Designing a nanobody against a Dabb family protein

The target is a Dabb family protein from Burkholderiaceae, and the sequence shown may be one domain of it. The binding site comprises a helix, a nearby strand and adjoining loop residues.

Target sequence: MYLHIVMMAFNKEISPSLRTQFEKWFQNTARDCDGVERFDFVDNQSRTSASYSHALVSVFSSKQALDAYRASAAHSKMMAELGYYIKEIAVLDTDLEQHCRL

Starting nanobody: QVQLVESGGGSVQAGGSLRLSCAASGYISSKAAMAWFRQAPGKGDERVAVINRSNSDANYADSVKGRFTISQDNAKNTVYLQMNSLKPEDTALYYCASYELLPNGKVEHNWGQGTQVTVSS

Backbone model:
Amino acid sequence: MYLHIVMMAFNKEISPSLRTQFEKWFQNTARDCDGVERFDFVDNQSRTSASYSHALVSVFSSKQALDAYRASAAHSKMMAELGYYIKEIAVLDTDLEQHCRL
Amino acid sequence: QVQLVESGGGSVQAGGSLRLSCAASGYISSKAAMAWFRQAPGKGDERVAVINRSNSDANYADSVKGRFTISQDNAKNTVYLQMNSLKPEDTALYYCASYELLPNGKVEHNWGQGTQVTVSS
Repeated sequence: MYLHIVMMAFNKEISPSLRTQFEKWFQNTARDCDGVERFDFVDNQSRTSASYSHALVSVFSSKQALDAYRASAAHSKMMAELGYYIKEIAVLDTDLEQHCRL
Repeated sequence: QVQLVESGGGSVQAGGSLRLSCAASGYISSKAAMAWFRQAPGKGDERVAVINRSNSDANYADSVKGRFTISQDNAKNTVYLQMNSLKPEDTALYYCASYELLPNGKVEHNWGQGTQVTVSS
């Protein structure tokens, strides 16, 4: 399982209608890609990360599935739609099976 | 620095056509998206059309599908908006934008000043 988290800061306040539009773009992207185990657009409820108000939280079956997603037409279309609203992102990509045992 | 300059606006009767141009001065990455937006009096900005520069993939607002076409000429660093079957509700300031996700995680945005389109009945 390969984790892909995208923290997002937007250049404007995200209205409820705009949030619904973002969810549609994310749902369409996930539908068209193989190996997507989780793909959630979520609010950041932390008070210590005010600039990053939202995140995509996703899990892929493999790094190959993530690489295919990033190269996909669906991803390119989503980025063209969403990119206007984004001020900046911070990305975490990691192999969940390499984390320490506790 | 990138400057975007729109042209081709004007007045036209309903049912008519106009072609807008957005010329970029300076470098625009092949990874950037370019888009047309419009601002009508009393309304917020609406994304009319967007094109991915790398593959020419295009997307449209529902209000203009089948009537408007975005295209590009990469040799001229220019993006076009062909507007057919114009309606009075298409009256707006049309402006062009570019945006690109940079390696540092920031999105670089550029905007033009716009060109007025007026559609009379």

Numbering is sequential along each chain, without an antibody scheme. All structures here, and all gains, losses and neutral effects, are computed estimates, not measurements.

Initially, the nanobody's CDR2 and framework face the target helix from Ser76 to Tyr84, while CDR3 reaches from that helix to the target strand at Lys87 to Ile89. Each candidate is compared with the parent, the best design so far.

The first candidate has aspartate in place of Asn55, a CDR2 residue that grazes the target's Ser76. The substitution is predicted to be tolerated, and the parent stays. Asp55 makes no steady contact, suggesting a peripheral position.

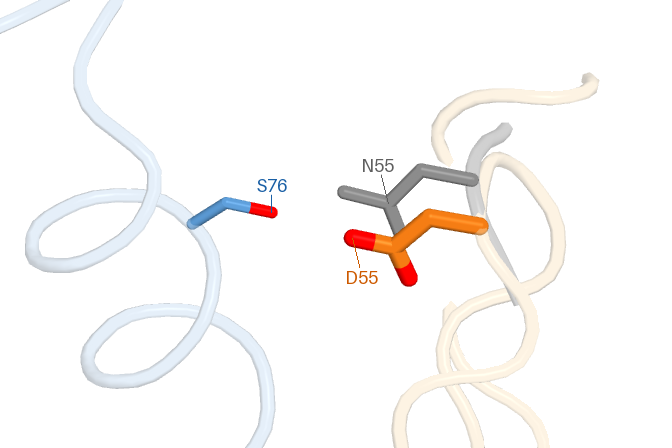
Aspartate in place of Asn55 near Ser76, with the old side chain gray, the new one orange and target residues blue. These views use one predicted model apiece and draw its polar contacts as dashes; the discussion ignores those that don't recur across predictions.

Next comes valine in place of Tyr99 in CDR3. The tyrosine hydrogen-bonds to the backbone of the target's Ala80 and packs against Ala80, Gly83 and Tyr84. The modelled interface deteriorates sharply, and no reliable binding arrangement emerges. Valine is probably too short to cover this surface, and its side chain cannot hydrogen-bond.

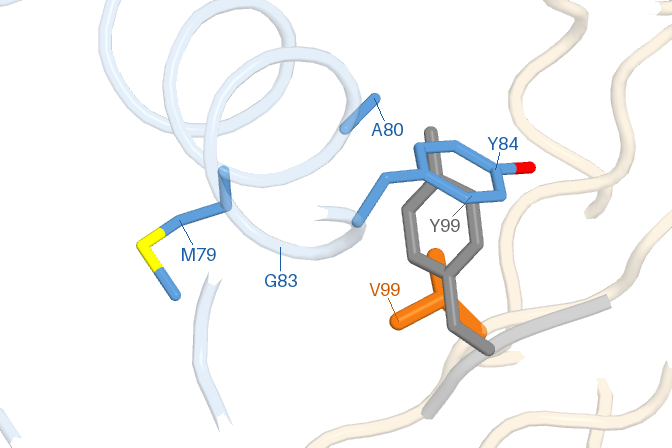
Valine in place of Tyr99, with the target's Met79, Ala80, Gly83 and Tyr84.

Another candidate combines aspartate in place of Asn55 with tryptophan in place of Tyr99, changing both the glancing Ser76 contact and the ring on the helix. The modelled interaction gets stronger, and this becomes the parent. Trp99 keeps tyrosine's contacts, while Asp55 again has no steady partner. The binder's Asp57 gains a salt bridge to Lys77 and its Asn59 a hydrogen bond to Glu81, although Val50 stops packing on Ala80. Since Asp55 alone is neutral, tryptophan probably brings the gain, its broad ring suiting the surface left open by the target's small alanine and glycine.

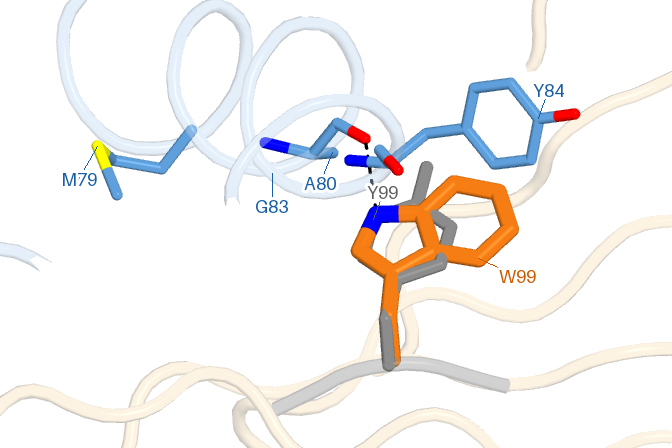
Tryptophan in place of Tyr99, with the target's Met79, Ala80, Gly83 and Tyr84.

Glycine in place of Ser54 alters another CDR2 residue that only brushes the target's Ser76. This is predicted to be tolerated, leaving the parent unchanged. Gly54 has no steady contact, and the binder's Asn59 gains packing on Glu81. The serine apparently contributes little.

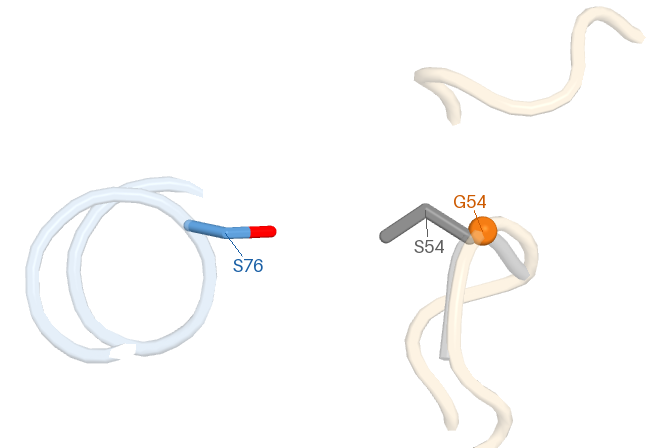
Glycine in place of Ser54, near the target's Ser76.

Now take tryptophan in place of Asp57, the CDR2 partner of the target's Lys77, together with glutamate in place of Trp99, which covers Ala80, Gly83 and Tyr84. The pair is predicted to be severely damaging. Trp57 packs on Lys77, Ala80 and Glu81 but cannot form the salt bridge, Glu99 touches only Gly83, and the binder's Asn59 loses its hydrogen bond to Lys77. Either substitution could be responsible.

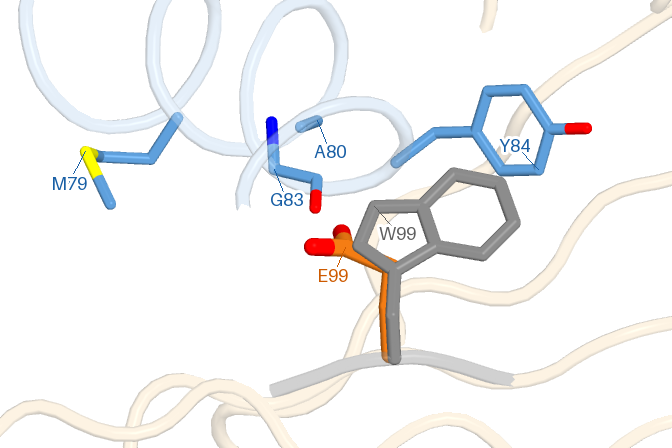
Glutamate in place of Trp99, with the target's Met79, Ala80, Gly83 and Tyr84.

Further along CDR3 is glutamine in place of Leu101, which packs on the target's Ile89. The modelled interaction gets much weaker. Gln101 still reaches Ile89, and the binder's His109 gains a hydrogen bond to Asn11, but Trp99 stops packing on Ala80. A polar amide is probably a poor partner for this hydrophobic spot.

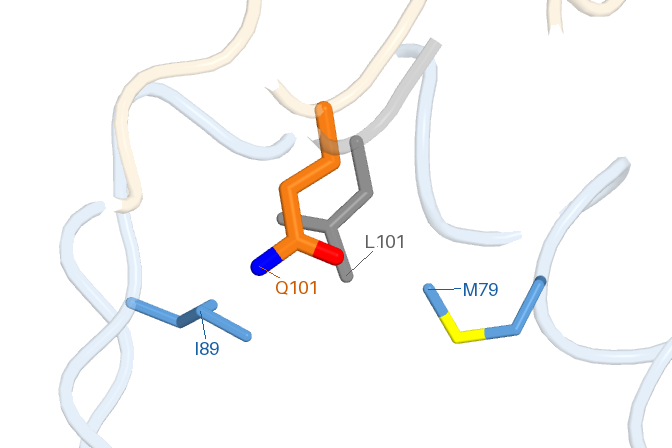
Glutamine in place of Leu101, with the target's Met79 and Ile89.

Phenylalanine in place of Trp99 changes the ring that both packs on the target helix and hydrogen-bonds to it. This is predicted to destabilize the complex greatly. Phe99 retains the packing, and the binder's Val50 regains Ala80, but the bond to the Ala80 backbone disappears, as do the links from Asp57 and Asn59 to the target's Lys77. A ring alone seems insufficient: tyrosine and tryptophan also offer a hydrogen-bond donor.

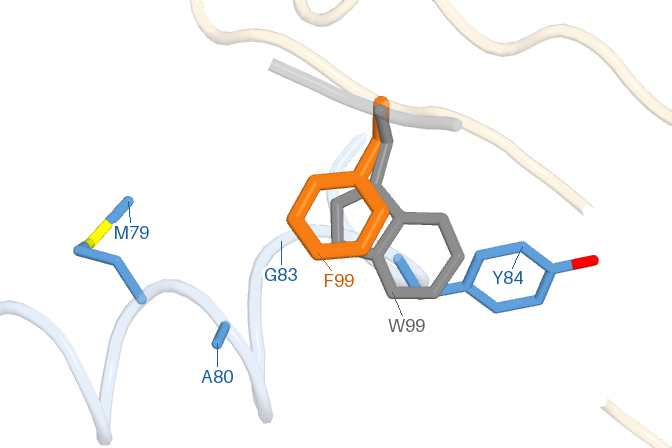
Phenylalanine in place of Trp99, with the target's Met79, Ala80, Gly83 and Tyr84.

The next candidate has histidine in place of Asn52 in CDR2 and arginine in place of His109 in CDR3. Asn52 hydrogen-bonds to the target's Ser76 and packs on Ala80, while His109 packs on Tyr84 and bonds to the Ile86 backbone. The modelled interface deteriorates. His52 trades Ser76 for a bond to Glu81 and packs on Lys77, Ala80 and Glu81. Arg109 bonds to the backbones of Gly83, Tyr84 and Ile86 but gives up the packing. The binder's Asn59, Trp99 and Lys106 each lose a contact, so the larger side chains may disturb the fit, though neither can be singled out.

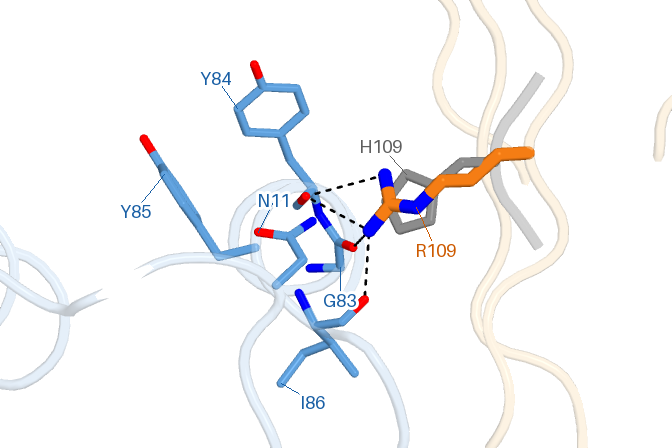
Arginine in place of His109, with the target's Asn11 and Gly83 through Ile86.

Consider valine in place of Trp99, the residue lying across the target's Ala80, Gly83 and Tyr84. The substitution is predicted to be highly damaging. Again no dependable pose is found, probably because both the ring and its hydrogen bond are missing.

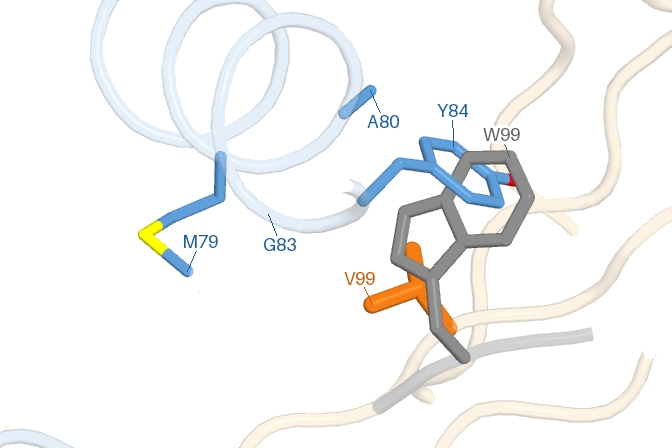
Valine in place of Trp99, with the target's Met79, Ala80, Gly83 and Tyr84.

With valine in place of Leu101, the side chain against the target's Ile89 becomes shorter. The modelled interaction gets weaker. Val101 still touches Ile89, but the binder's Asp57 loses its salt bridge to Lys77. Reach seems to matter here as well as hydrophobicity.

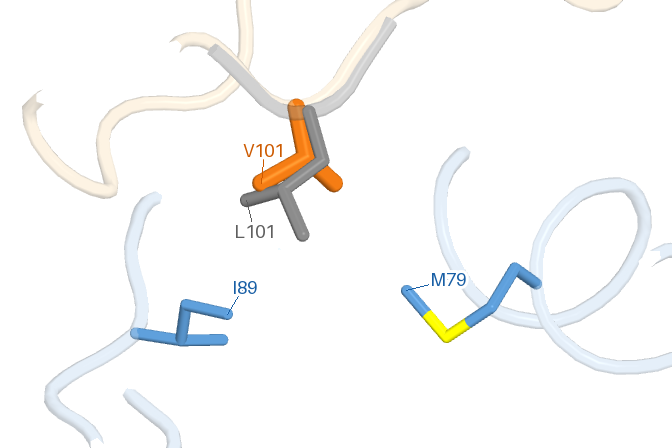
Valine in place of Leu101, with the target's Met79 and Ile89.

Methionine in place of Trp99 sets a flexible chain where the ring meets the target helix. The modelled interface deteriorates severely. Met99 packs on Gly83 and Tyr84 but loses Ala80, and the Asp57 salt bridge goes too. New backbone hydrogen bonds from the binder's Ala33 and Ala35 to Tyr84 do not compensate. Like phenylalanine, methionine lacks a side-chain donor, which may explain the loss.

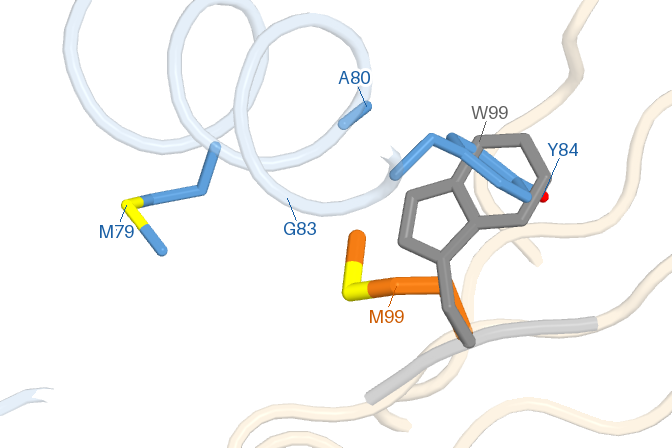
Methionine in place of Trp99, with the target's Met79, Ala80, Gly83 and Tyr84.

Two CDR3 neighbours now change together, with asparagine in place of Lys106 and tyrosine in place of Val107. Lys106 packs on the target's Glu88 and forms a salt bridge with it. Val107 packs on Ile86 and Lys87 and pairs with the Lys87 backbone. The combination is predicted to destabilize the complex severely. No trustworthy pose results, and this candidate alone cannot separate the lost charge from the added bulk.

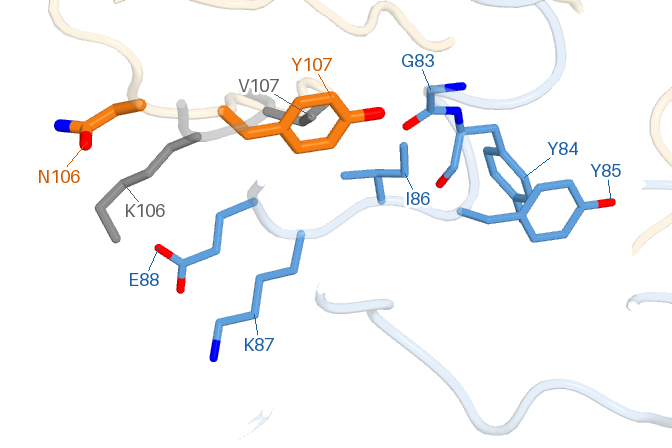
Asparagine in place of Lys106 and tyrosine in place of Val107, overlaid on the parent's pose beside the target's Gly83 through Glu88.

Tyrosine in place of Val107 is then tried alone, at the same contact with the target's Ile86 and Lys87. It is predicted to be tolerated, and the parent stays. Tyr107 keeps the backbone bond and packs on Gly83 and Ile86. The preceding loss therefore probably comes from replacing Lys106, alone or in combination with the tyrosine.

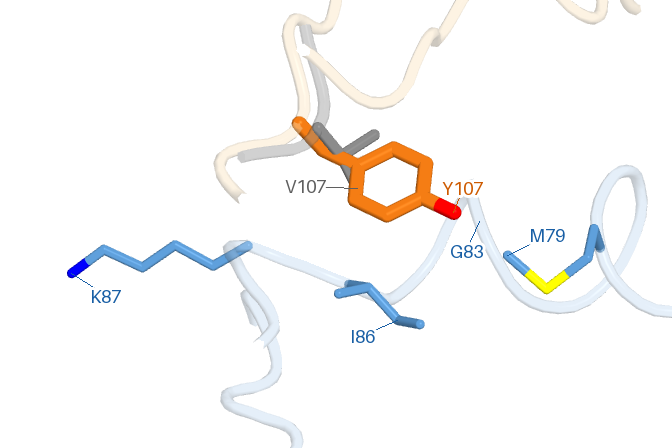
Tyrosine in place of Val107, with the target's Met79, Gly83, Ile86 and Lys87.

Glycine in place of Asn59 removes a CDR2 side chain that hydrogen-bonds to the target's Lys77 and Glu81. The modelled interaction is about as strong as before, so the parent is kept. Gly59 has no steady contact. Those bonds seem dispensable, perhaps because water can satisfy the same groups.

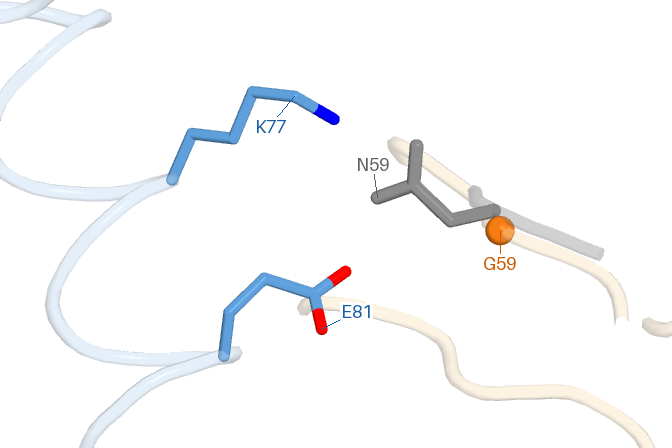
Glycine in place of Asn59, with the target's Lys77 and Glu81.

Next is phenylalanine in place of Leu101, whose packing partner in the parent is the target's Ile89. This is predicted to be advantageous, and the candidate becomes the parent. Phe101 packs on Met79, Gly83, Ile86 and Ile89. The ring probably fills a hydrophobic patch between helix and strand more completely than leucine, valine or glutamine can.

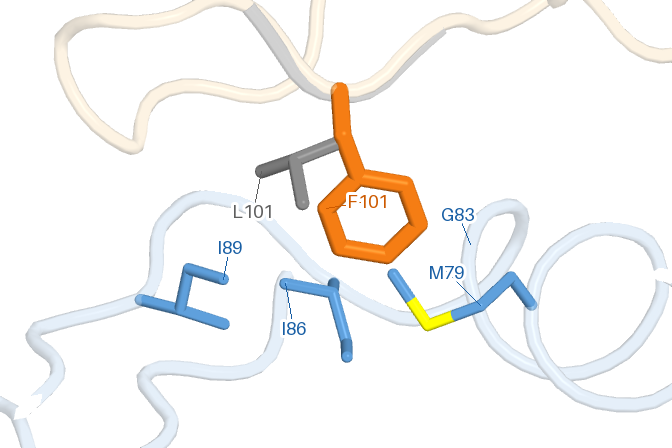
Phenylalanine in place of Leu101, with the target's Met79, Gly83, Ile86 and Ile89.

Aspartate in place of Gly105 adds a side chain to a CDR3 residue whose backbone hydrogen-bonds with that of the target's Ile89. The modelled interaction gets weaker. Asp105 keeps the bond and packs on Ile89. A charge beside this hydrophobic residue may be costly, or the loop may need glycine's flexibility.

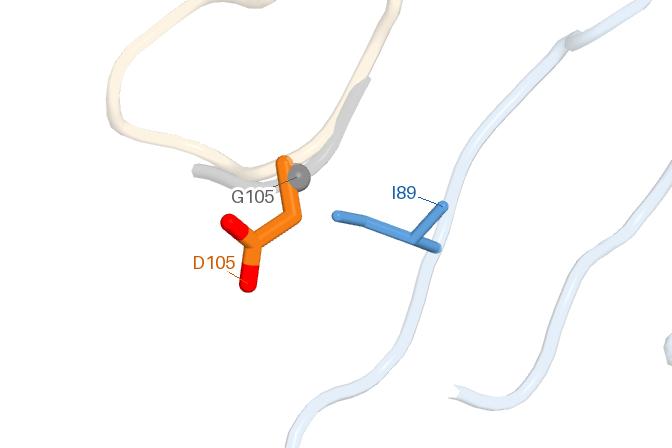
Aspartate in place of Gly105, beside the target's Ile89.

Isoleucine in place of Val50 enlarges a CDR2 residue that only skims the target's Ala80 and Glu81. The modelled interface improves, making this the parent. Ile50 remains at the margin of both, while the binder's Asn59 loses its bond to Glu81 and Trp99 its packing on Ala80. The contacts do not explain the gain.

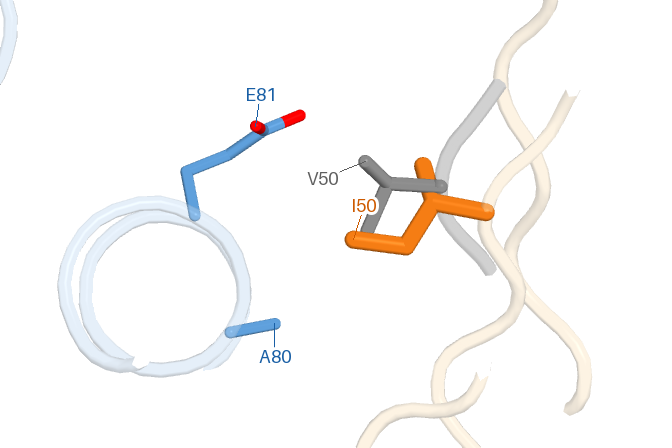
Isoleucine in place of Val50, with the target's Ala80 and Glu81.

Isoleucine in place of Val107 adds a methylene group where the binder meets the target's Ile86 and Lys87. This is predicted to be strongly damaging. Ile107 keeps valine's contacts and adds packing on Glu88. The contacts offer no explanation, nor does size alone, since tyrosine is tolerated in an earlier parent.

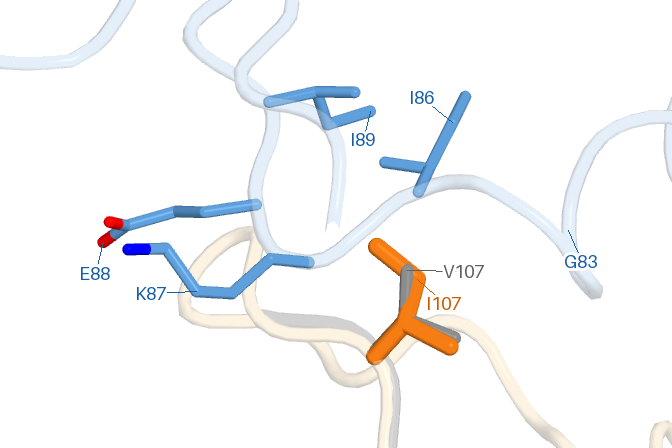
Isoleucine in place of Val107, with the target's Gly83 and Ile86 through Ile89.

The best design overall thus carries Ile50, Asp55, Trp99 and Phe101. Its modelled interaction is far stronger than the starting nanobody's, and its interface is predicted with confidence.

Final nanobody: QVQLVESGGGSVQAGGSLRLSCAASGYISSKAAMAWFRQAPGKGDERVAIINRSDSDANYADSVKGRFTISQDNAKNTVYLQMNSLKPEDTALYYCASWEFLPNGKVEHNWGQGTQVTVSS

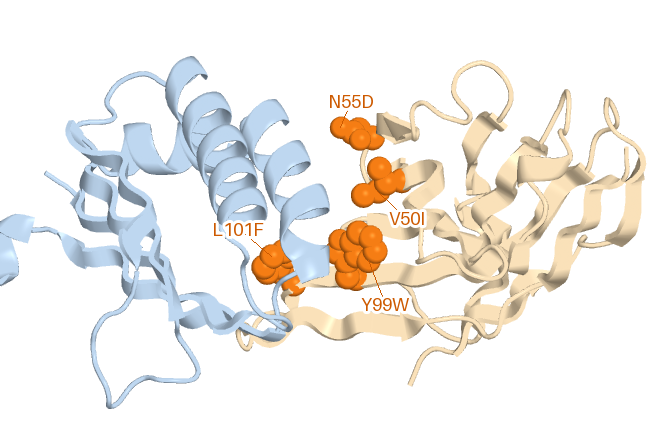
The final complex, with the target pale blue, the binder pale orange and side chains that differ from the start as orange spheres.

Against this target, the predictions favor two aromatic residues in CDR3. Binder position 99 needs a ring that can also hydrogen-bond to the target's Ala80 backbone, preferably tryptophan. Position 101 prefers phenylalanine, spanning the target's Met79, Gly83, Ile86 and Ile89. Along the strand, they favor keeping the binder's Gly105 and Val107 for backbone pairing, and probably Lys106 opposite Glu88. Isoleucine is preferred at position 50, while positions 54, 55 and 59 accept the changes tried. The salt bridges from the binder's Arg47 to Glu81 and Asp57 to Lys77 are present in the best design but never tested alone. The predictions argue against side chains without a ring and a donor at 99, short or polar ones at 101, aspartate at 105 and isoleucine at 107.